# Mutating a minibinder against an ArsR family regulator

The target is a bacterial ArsR family transcriptional regulator.

Target sequence: MVHHMENRGASLDTAFHALADPTRRAVIHRLMTGPKAVKELAEPFDMGLPAFLKHLRVLEDSGLIATGKSGRVRTCSIRPQRLLEVETWLSEQRALWRAGADRLAAYVENQMTEDDDA

Starting binder: SHNLEEIAKYYIRGTELLEELLSLAEEYFGEYKDNPEVRRKLIEVHKKYKGKIYDQMDKIAAKEGDLMAQLEKFNRILEDMAEELREVVKNA

The two are predicted to dock like this:
Amino acid sequence: MVHHMENRGASLDTAFHALADPTRRAVIHRLMTGPKAVKELAEPFDMGLPAFLKHLRVLEDSGLIATGKSGRVRTCSIRPQRLLEVETWLSEQRALWRAGADRLAAYVENQMTEDDDA
Amino acid sequence: SHNLEEIAKYYIRGTELLEELLSLAEEYFGEYKDNPEVRRKLIEVHKKYKGKIYDQMDKIAAKEGDLMAQLEKFNRILEDMAEELREVVKNA
């Protein structure tokens, strides 16, 4: 179980919410090559700047990105630790499923060996 | 699109359902150990669902399709299996 993170006012739950949206996932993907100015980051998305900034606020509040300023230019960068926490948690859940399914199958199939002549 | 908090609940529910299925299997195979017809029907339910369970887990891990829909389908498969196991013993 990944610890509930309080840093930057975000929990792991808010990171999960932020990553449920395909626009926000695309933003994360673009930031993997390095920090970008907000206006540059917004260019390929067919939406107004106010709508785009709402997406960035969700990502920032979740701890997945950080923003900063250099003069009048607002920039975004990825916070890879939070994204890794999300990915790890999901992988752990799928491992729990696999372990559970394996135990169920092993148990029932051992009963089948006892029933081979039935 | 729903928030990932709801998606996380579906992940957790899948684990709970698999634990429930194991508990049902342990209870029913134990309770009906001397009833070949019931045991055969329980095994038939397992055979019906085993492939569906593993195939759906693989689809989710491969990120095929809409994640919420695939998680709902996974939980539905497990719920249906639990229901069929209960029906076997209800009719015993």

All structures and binding outcomes here are computed predictions, not measurements.

## L4→M/I12→Q/E26→V

Problem. The starting binder is our template. On its first helix, L4 touches target F16 and L19, I12 target W89, and E26 target Y107. Is this candidate predicted to bind less or more avidly?

Solution. About equally avidly, so the template stays. M4 loses its hold and Q12 only grazes the target, suggesting that the original contacts at 4 and 12 are dispensable.

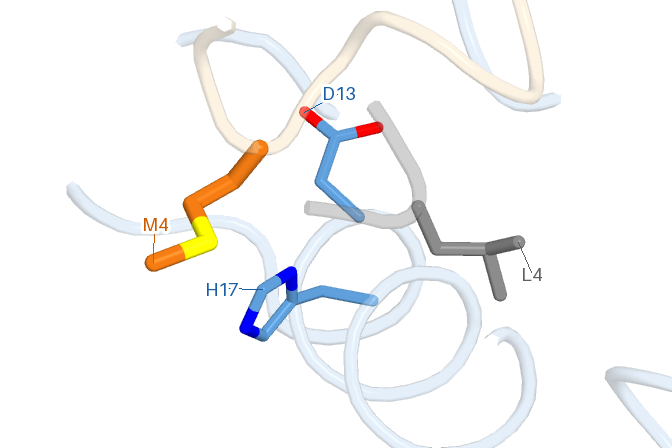
L4→M near target D13 and H17, with the old side chain overlaid in gray, the new in orange and target residues in blue. In every panel, a dashed line is a polar contact in that particular model; some don't hold up in repeat predictions, and the text doesn't count them.

## L18→N/I43→W/H46→A

Problem. Binder L18 rests against target W97 and A101. On helix 2, I43 meets target M112, and H46 target A105, V108 and E109. Are these mutations likely to hurt?

Solution. Yes, predicted binding suffers greatly. N18 hydrogen-bonds to target W97's backbone, W43 still meets M112, and A46 keeps only V108. Burying a polar amide or losing the histidine's bond to E109 could be responsible.

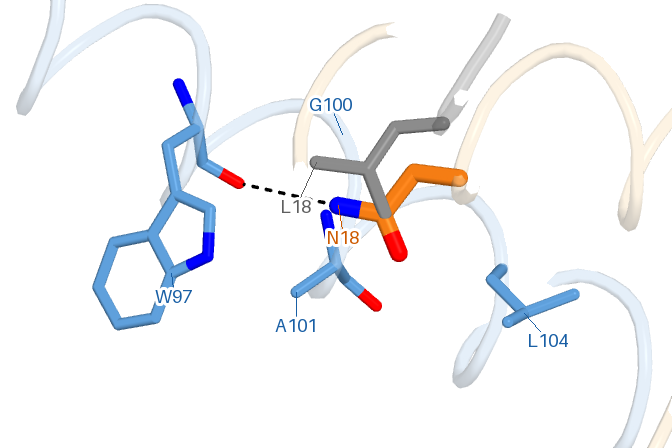
L18→N beside target W97, G100, A101 and L104.

## Y11→R/L18→F/L21→F

Problem. Binder Y11 lies among target W89, L90, Q93, R94 and W97, hydrogen-bonding to the last two. L18 touches target W97 and A101, and L21 target L104. Is binding predicted to drop?

Solution. Yes, sharply. R11 retains only target W89, while both phenylalanines keep the leucines' partners. Charge at 11 or added bulk may disturb the helix's fit.

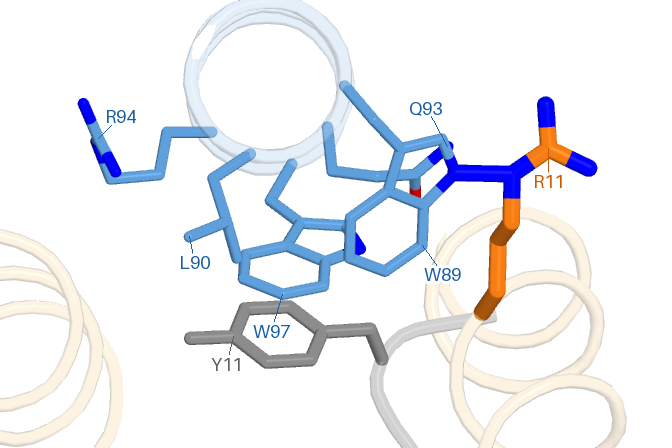
Y11→R with target W89, L90, Q93, R94 and W97.

## I12→Q/E26→V

Problem. Binder I12 and E26 lean on target W89 and Y107, respectively. Should this candidate bind worse than the template?

Solution. No, it should bind about the same. Q12 has no lasting partner, and V26 still meets target Y107, a contact that apparently needs no charge.

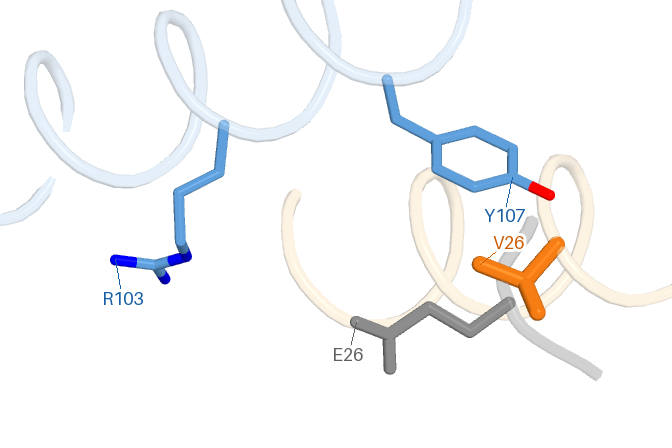
E26→V beside target R103 and Y107.

## I12→Y/E26→R/Y54→F

Problem. Alongside those same positions, this mutates helix 2's Y54, which touches target R98 and hydrogen-bonds to A101 and D102. Would I regret ordering it?

Solution. Not really; predicted binding is similar. Y12 brushes target W89, and R26 keeps target Y107. F54 loses the hydrogen bonds but stays against target R98 and A101, so the ring may suffice.

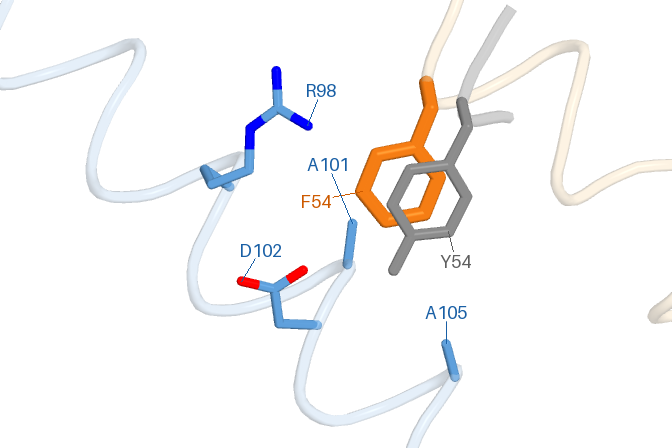
Y54→F with target R98, A101, D102 and A105.

## L4→A/I7→T/I43→V

Problem. Binder L4 contacts target F16 and L19, I7 has no stable partner, and I43 meets target M112. Identify the impact on binding strength.

Solution. Computed strength is essentially unaffected. T7 reaches target F16 as A4 nearly releases it, perhaps compensating, and V43 keeps target M112.

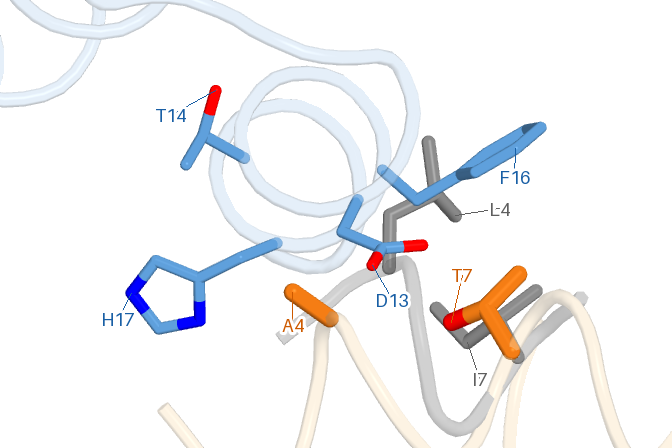
L4→A/I7→T overlaid near target D13, T14, F16 and H17.

## L18→W/M57→T/A61→W

Problem. Binder L18 and helix 2's M57 share target W97 and A101; M57 also touches target R98, and A61 grazes target R94. Is modelled binding less or more avid?

Solution. Less avid. W18 spreads onto target G100 and L104, W61 meets target R94, and T57 trades its packing for a hydrogen bond to R98. Crowding at 18 or lost packing at 57 are plausible causes.

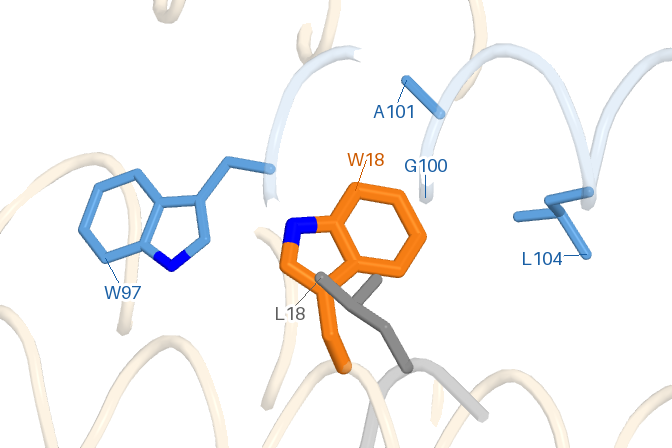
L18→W beside target W97, G100, A101 and L104.

## L4→N/L21→H/M81→E

Problem. Binder L4 touches target F16 and L19, while L21 and helix 3's M81 share target L104. Are polar replacements likely to hurt?

Solution. No, the predicted interaction stays about level. N4 and E81 disengage, and H21 only skims target L104. The contacts do not explain this tolerance.

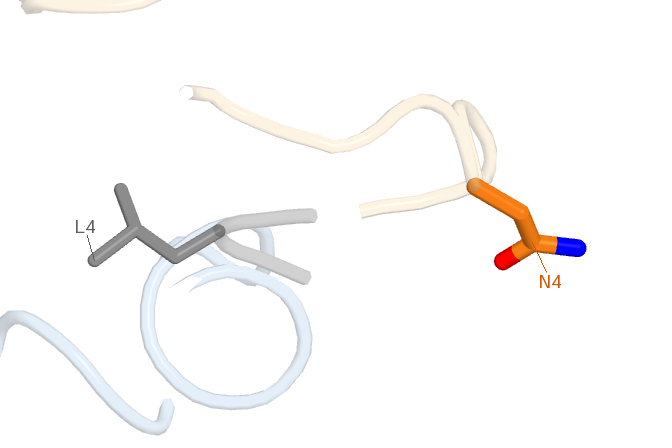
L4→N overlaid, with no target residue near enough to draw.

## E26→K/A62→G

Problem. Binder E26 touches target Y107, whereas helix 2's A62 lacks a steady partner. Assuming both are mutated, is binding predicted to drop?

Solution. No, it is predicted to stay level. G62 remains unengaged and K26 keeps target Y107, probably through its hydrocarbon stem.

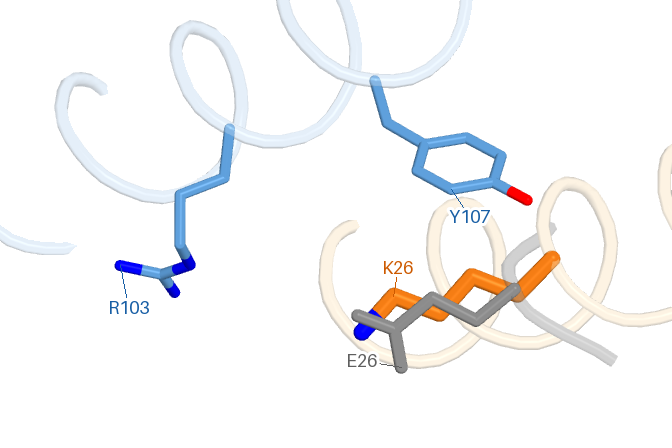
E26→K beside target R103 and Y107.

## E26→K/P36→K/E72→K

Problem. Binder E26 meets target Y107, but P36 on helix 2 and E72 on helix 3 make no lasting contact. Should three lysines worsen binding?

Solution. No, expected binding matches the template's. Only K26 touches the target, again at Y107, so the added positive charge seems unimportant.

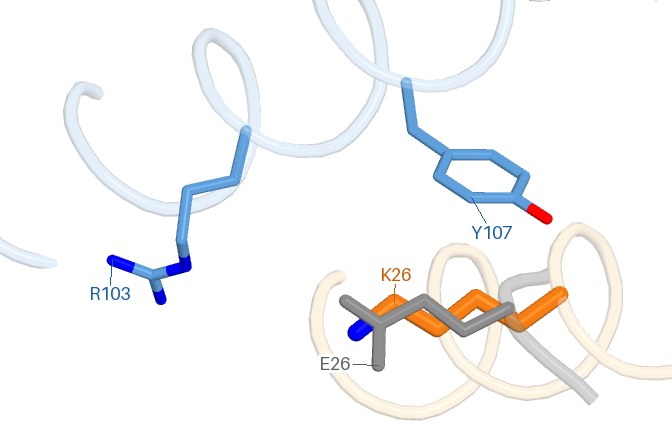
E26→K with target R103 and Y107.

## E26→K/R39→K

Problem. Binder E26 rests on target Y107, and helix 2's R39 bonds to target Q111 and D115. Would I regret this order?

Solution. Not really; modelled binding holds. K26 keeps its partner, and K39 preserves just the salt bridge to target D115, suggesting that the Q111 bond is expendable.

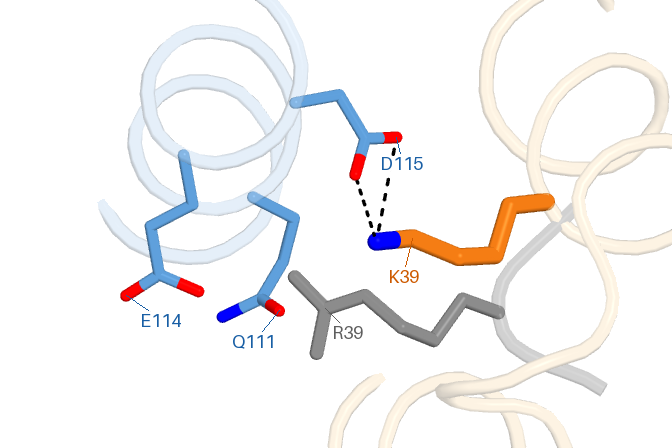
R39→K near target Q111, E114 and D115.

## N3→S/E26→K/F29→M

Problem. Binder loop residue N3 grazes target A20. E26 and F29 share target Y107, with F29 also reaching V108 and Q111. What happens to binding strength?

Solution. It is predicted to stay similar. S3 settles on target A20, K26 keeps Y107, and M29 gives up only V108. A flexible hydrophobic chain can apparently replace the ring.

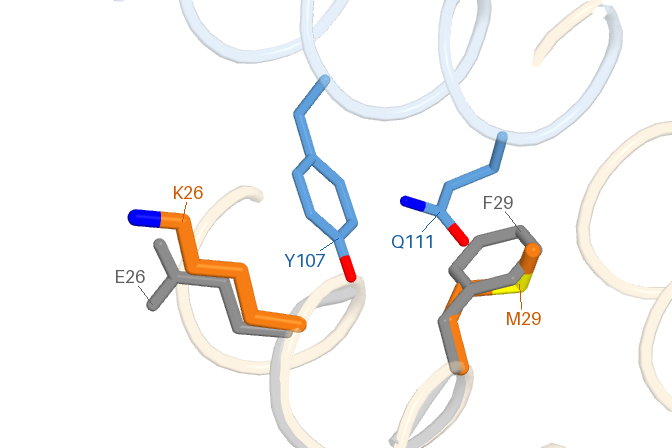
F29→M/E26→K overlaid beside target Y107 and Q111.

## K47→R/A61→D

Problem. On binder helix 2, K47 touches target M112 and A61 skims target R94. Should this candidate bind less or more avidly?

Solution. About equally, by prediction. R47 bonds to target D116's backbone, and D61 forms salt bridges with target R94 and R98. Binder R39 loses its bridge to target D115, possibly offsetting these gains.

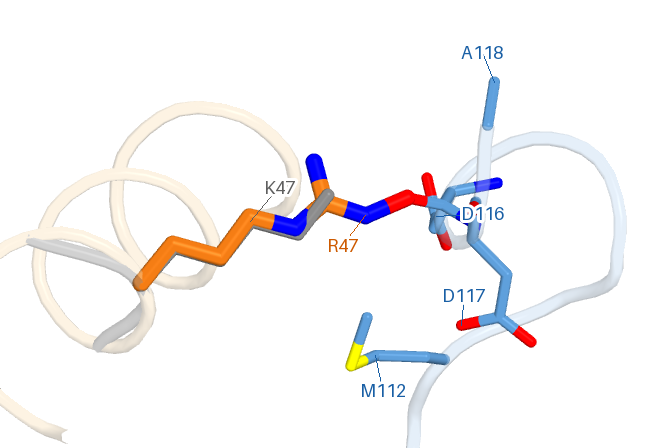
K47→R overlaid near target M112, D116, D117 and A118.

## N3→S/L4→S/Y11→T

Problem. Binder N3 brushes target A20, L4 touches target F16 and L19, and Y11 spans the target patch from W89 to W97. Are smaller side chains likely to hurt?

Solution. No, the modelled interaction is about the same. S3 still brushes target A20, S4 bonds to target H17's backbone, and T11 retains W89, Q93 and W97. Keeping more of this patch than arginine did may explain the tolerance.

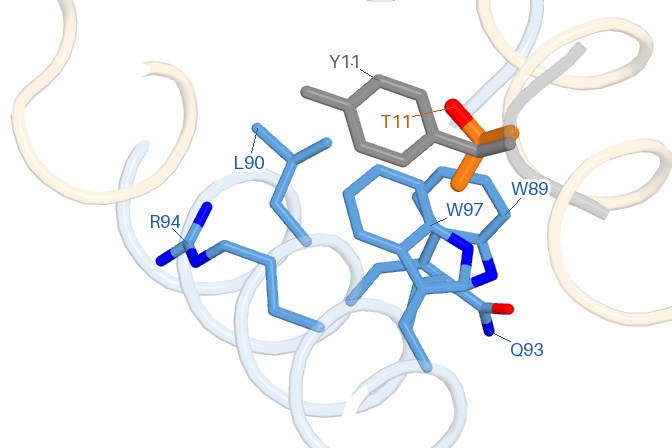
Y11→T with target W89, L90, Q93, R94 and W97.

## L4→M/Y11→H/I12→Q

Problem. Binder L4 meets target F16 and L19, Y11 covers that same patch, and I12 touches target W89. Is binding predicted to drop?

Solution. No, it is predicted to rise, and this candidate becomes the template. All three positions keep their partners, including the hydrogen bond to target R94, while binder S1 and T15 gain bonds to target R25 and Q93. L4→M/I12→Q made no difference alongside E26→V, which points, without proof, to histidine's compact polar ring.

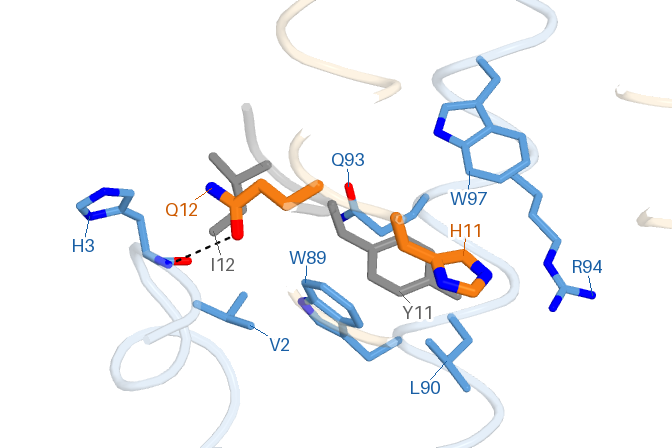
Y11→H/I12→Q with target residues including W89, Q93, R94 and W97.

## E5→S/H11→L/H46→Y

Problem. In the new template, helix 1's E5 touches target F16 and H17, H11 bonds to target R94 within its patch, and H46 meets target A105, V108 and E109. Should this candidate bind worse?

Solution. Yes, it is expected to bind worse. Y46 preserves its contacts, but S5 disengages and L11 keeps only target W89 and W97. Lost hydrogen bonds to target H17 and R94 may contribute.

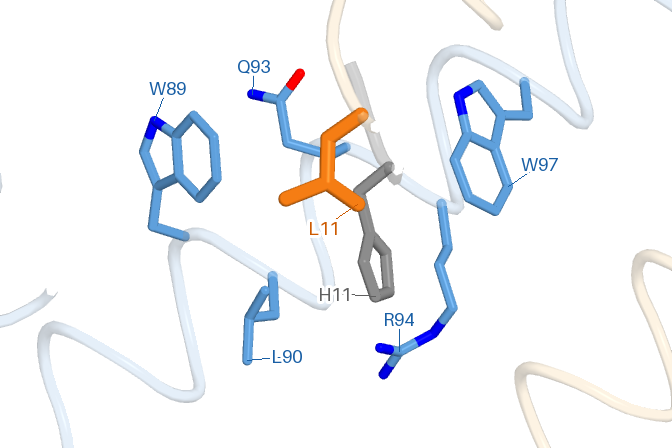
H11→L with target W89, L90, Q93, R94 and W97.

## L18→V/E26→V

Problem. Binder L18 lies against target W97 and A101, and E26 against target Y107. Would I regret ordering two valines?

Solution. No, predicted binding improves, and both join the template. V18 shifts to target G100, V26 keeps Y107, and binder E19 and R39 gain salt bridges to target R103 and D115. Earlier candidates carrying E26→V were neutral, so a smaller nonpolar residue seating better at 18 is the likelier explanation.

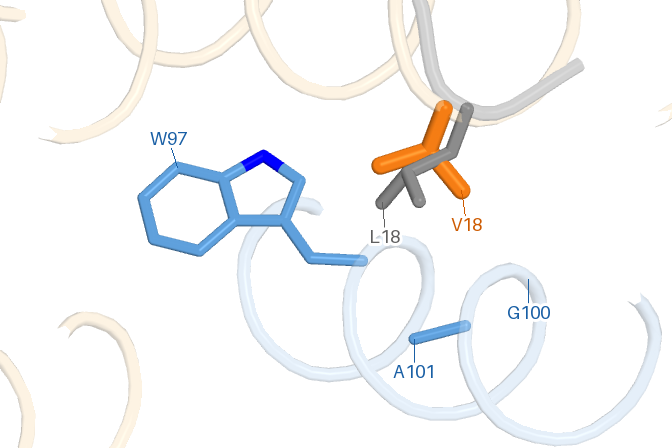
L18→V beside target W97, G100 and A101.

## I7→V/M57→Q/E72→K

Problem. Binder I7 now grazes target L90, M57 touches target W97 and R98, and E72 has no steady partner. Identify the impact on binding strength.

Solution. Computed strength increases, and all three mutations are kept. V7 settles against target L90, while K72 stays unengaged. Q57 retains the packing that threonine lost and hydrogen-bonds to target R98's side chain and backbone. That combination plausibly helps, though no candidate isolates it.

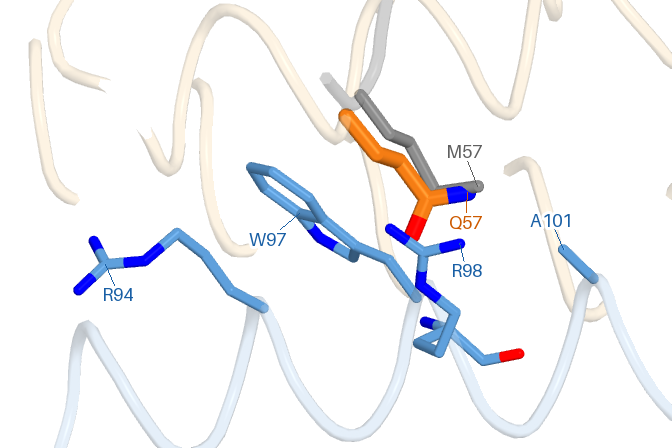
M57→Q with target R94, W97, R98 and A101.

## The resulting binder

The best design overall carries L4→M/I7→V/Y11→H/I12→Q/L18→V/E26→V/M57→Q/E72→K and is predicted to bind far better than the start.

Final sequence: SHNMEEVAKYHQRGTELVEELLSLAVEYFGEYKDNPEVRRKLIEVHKKYKGKIYDQQDKIAAKEGDLMAQLKKFNRILEDMAEELREVVKNA

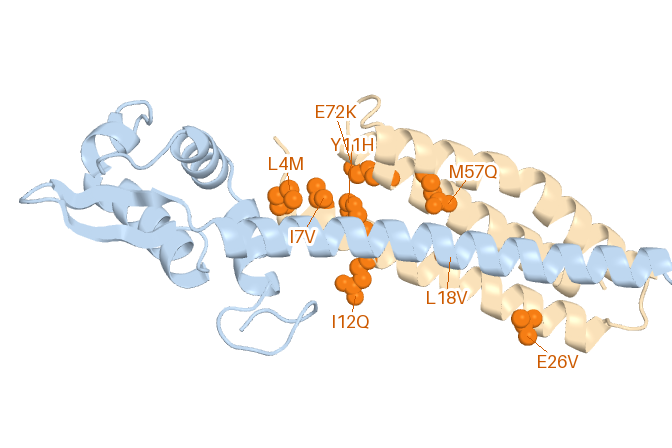
The final complex, with the target pale blue, the binder pale orange and mutated side chains as orange spheres.

## What this target wants

The modelled interface centers on target W97, surrounded by binder positions 11, 15, 57, 60, 71 and 74. The predictions favor a compact, hydrogen-bonding ring at 11, a small hydrophobic residue at 18 facing target G100, and a side chain at 57 that both reaches W97 and bonds to target R98. Because mutations came in groups, these preferences are inferences.

Further along, the favored design keeps a ring at 54, hydrophobic contact from 29 to target Y107, and salt bridges from binder R39, K50 and D58 to target D115, E109 and R98. Binder positions 4, 12 and 26 tolerate varied chemistry.

The predictions disfavor candidates with arginine or leucine at 11, or with asparagine or large aromatics at 18, and suggest caution about shortening 46 or 57.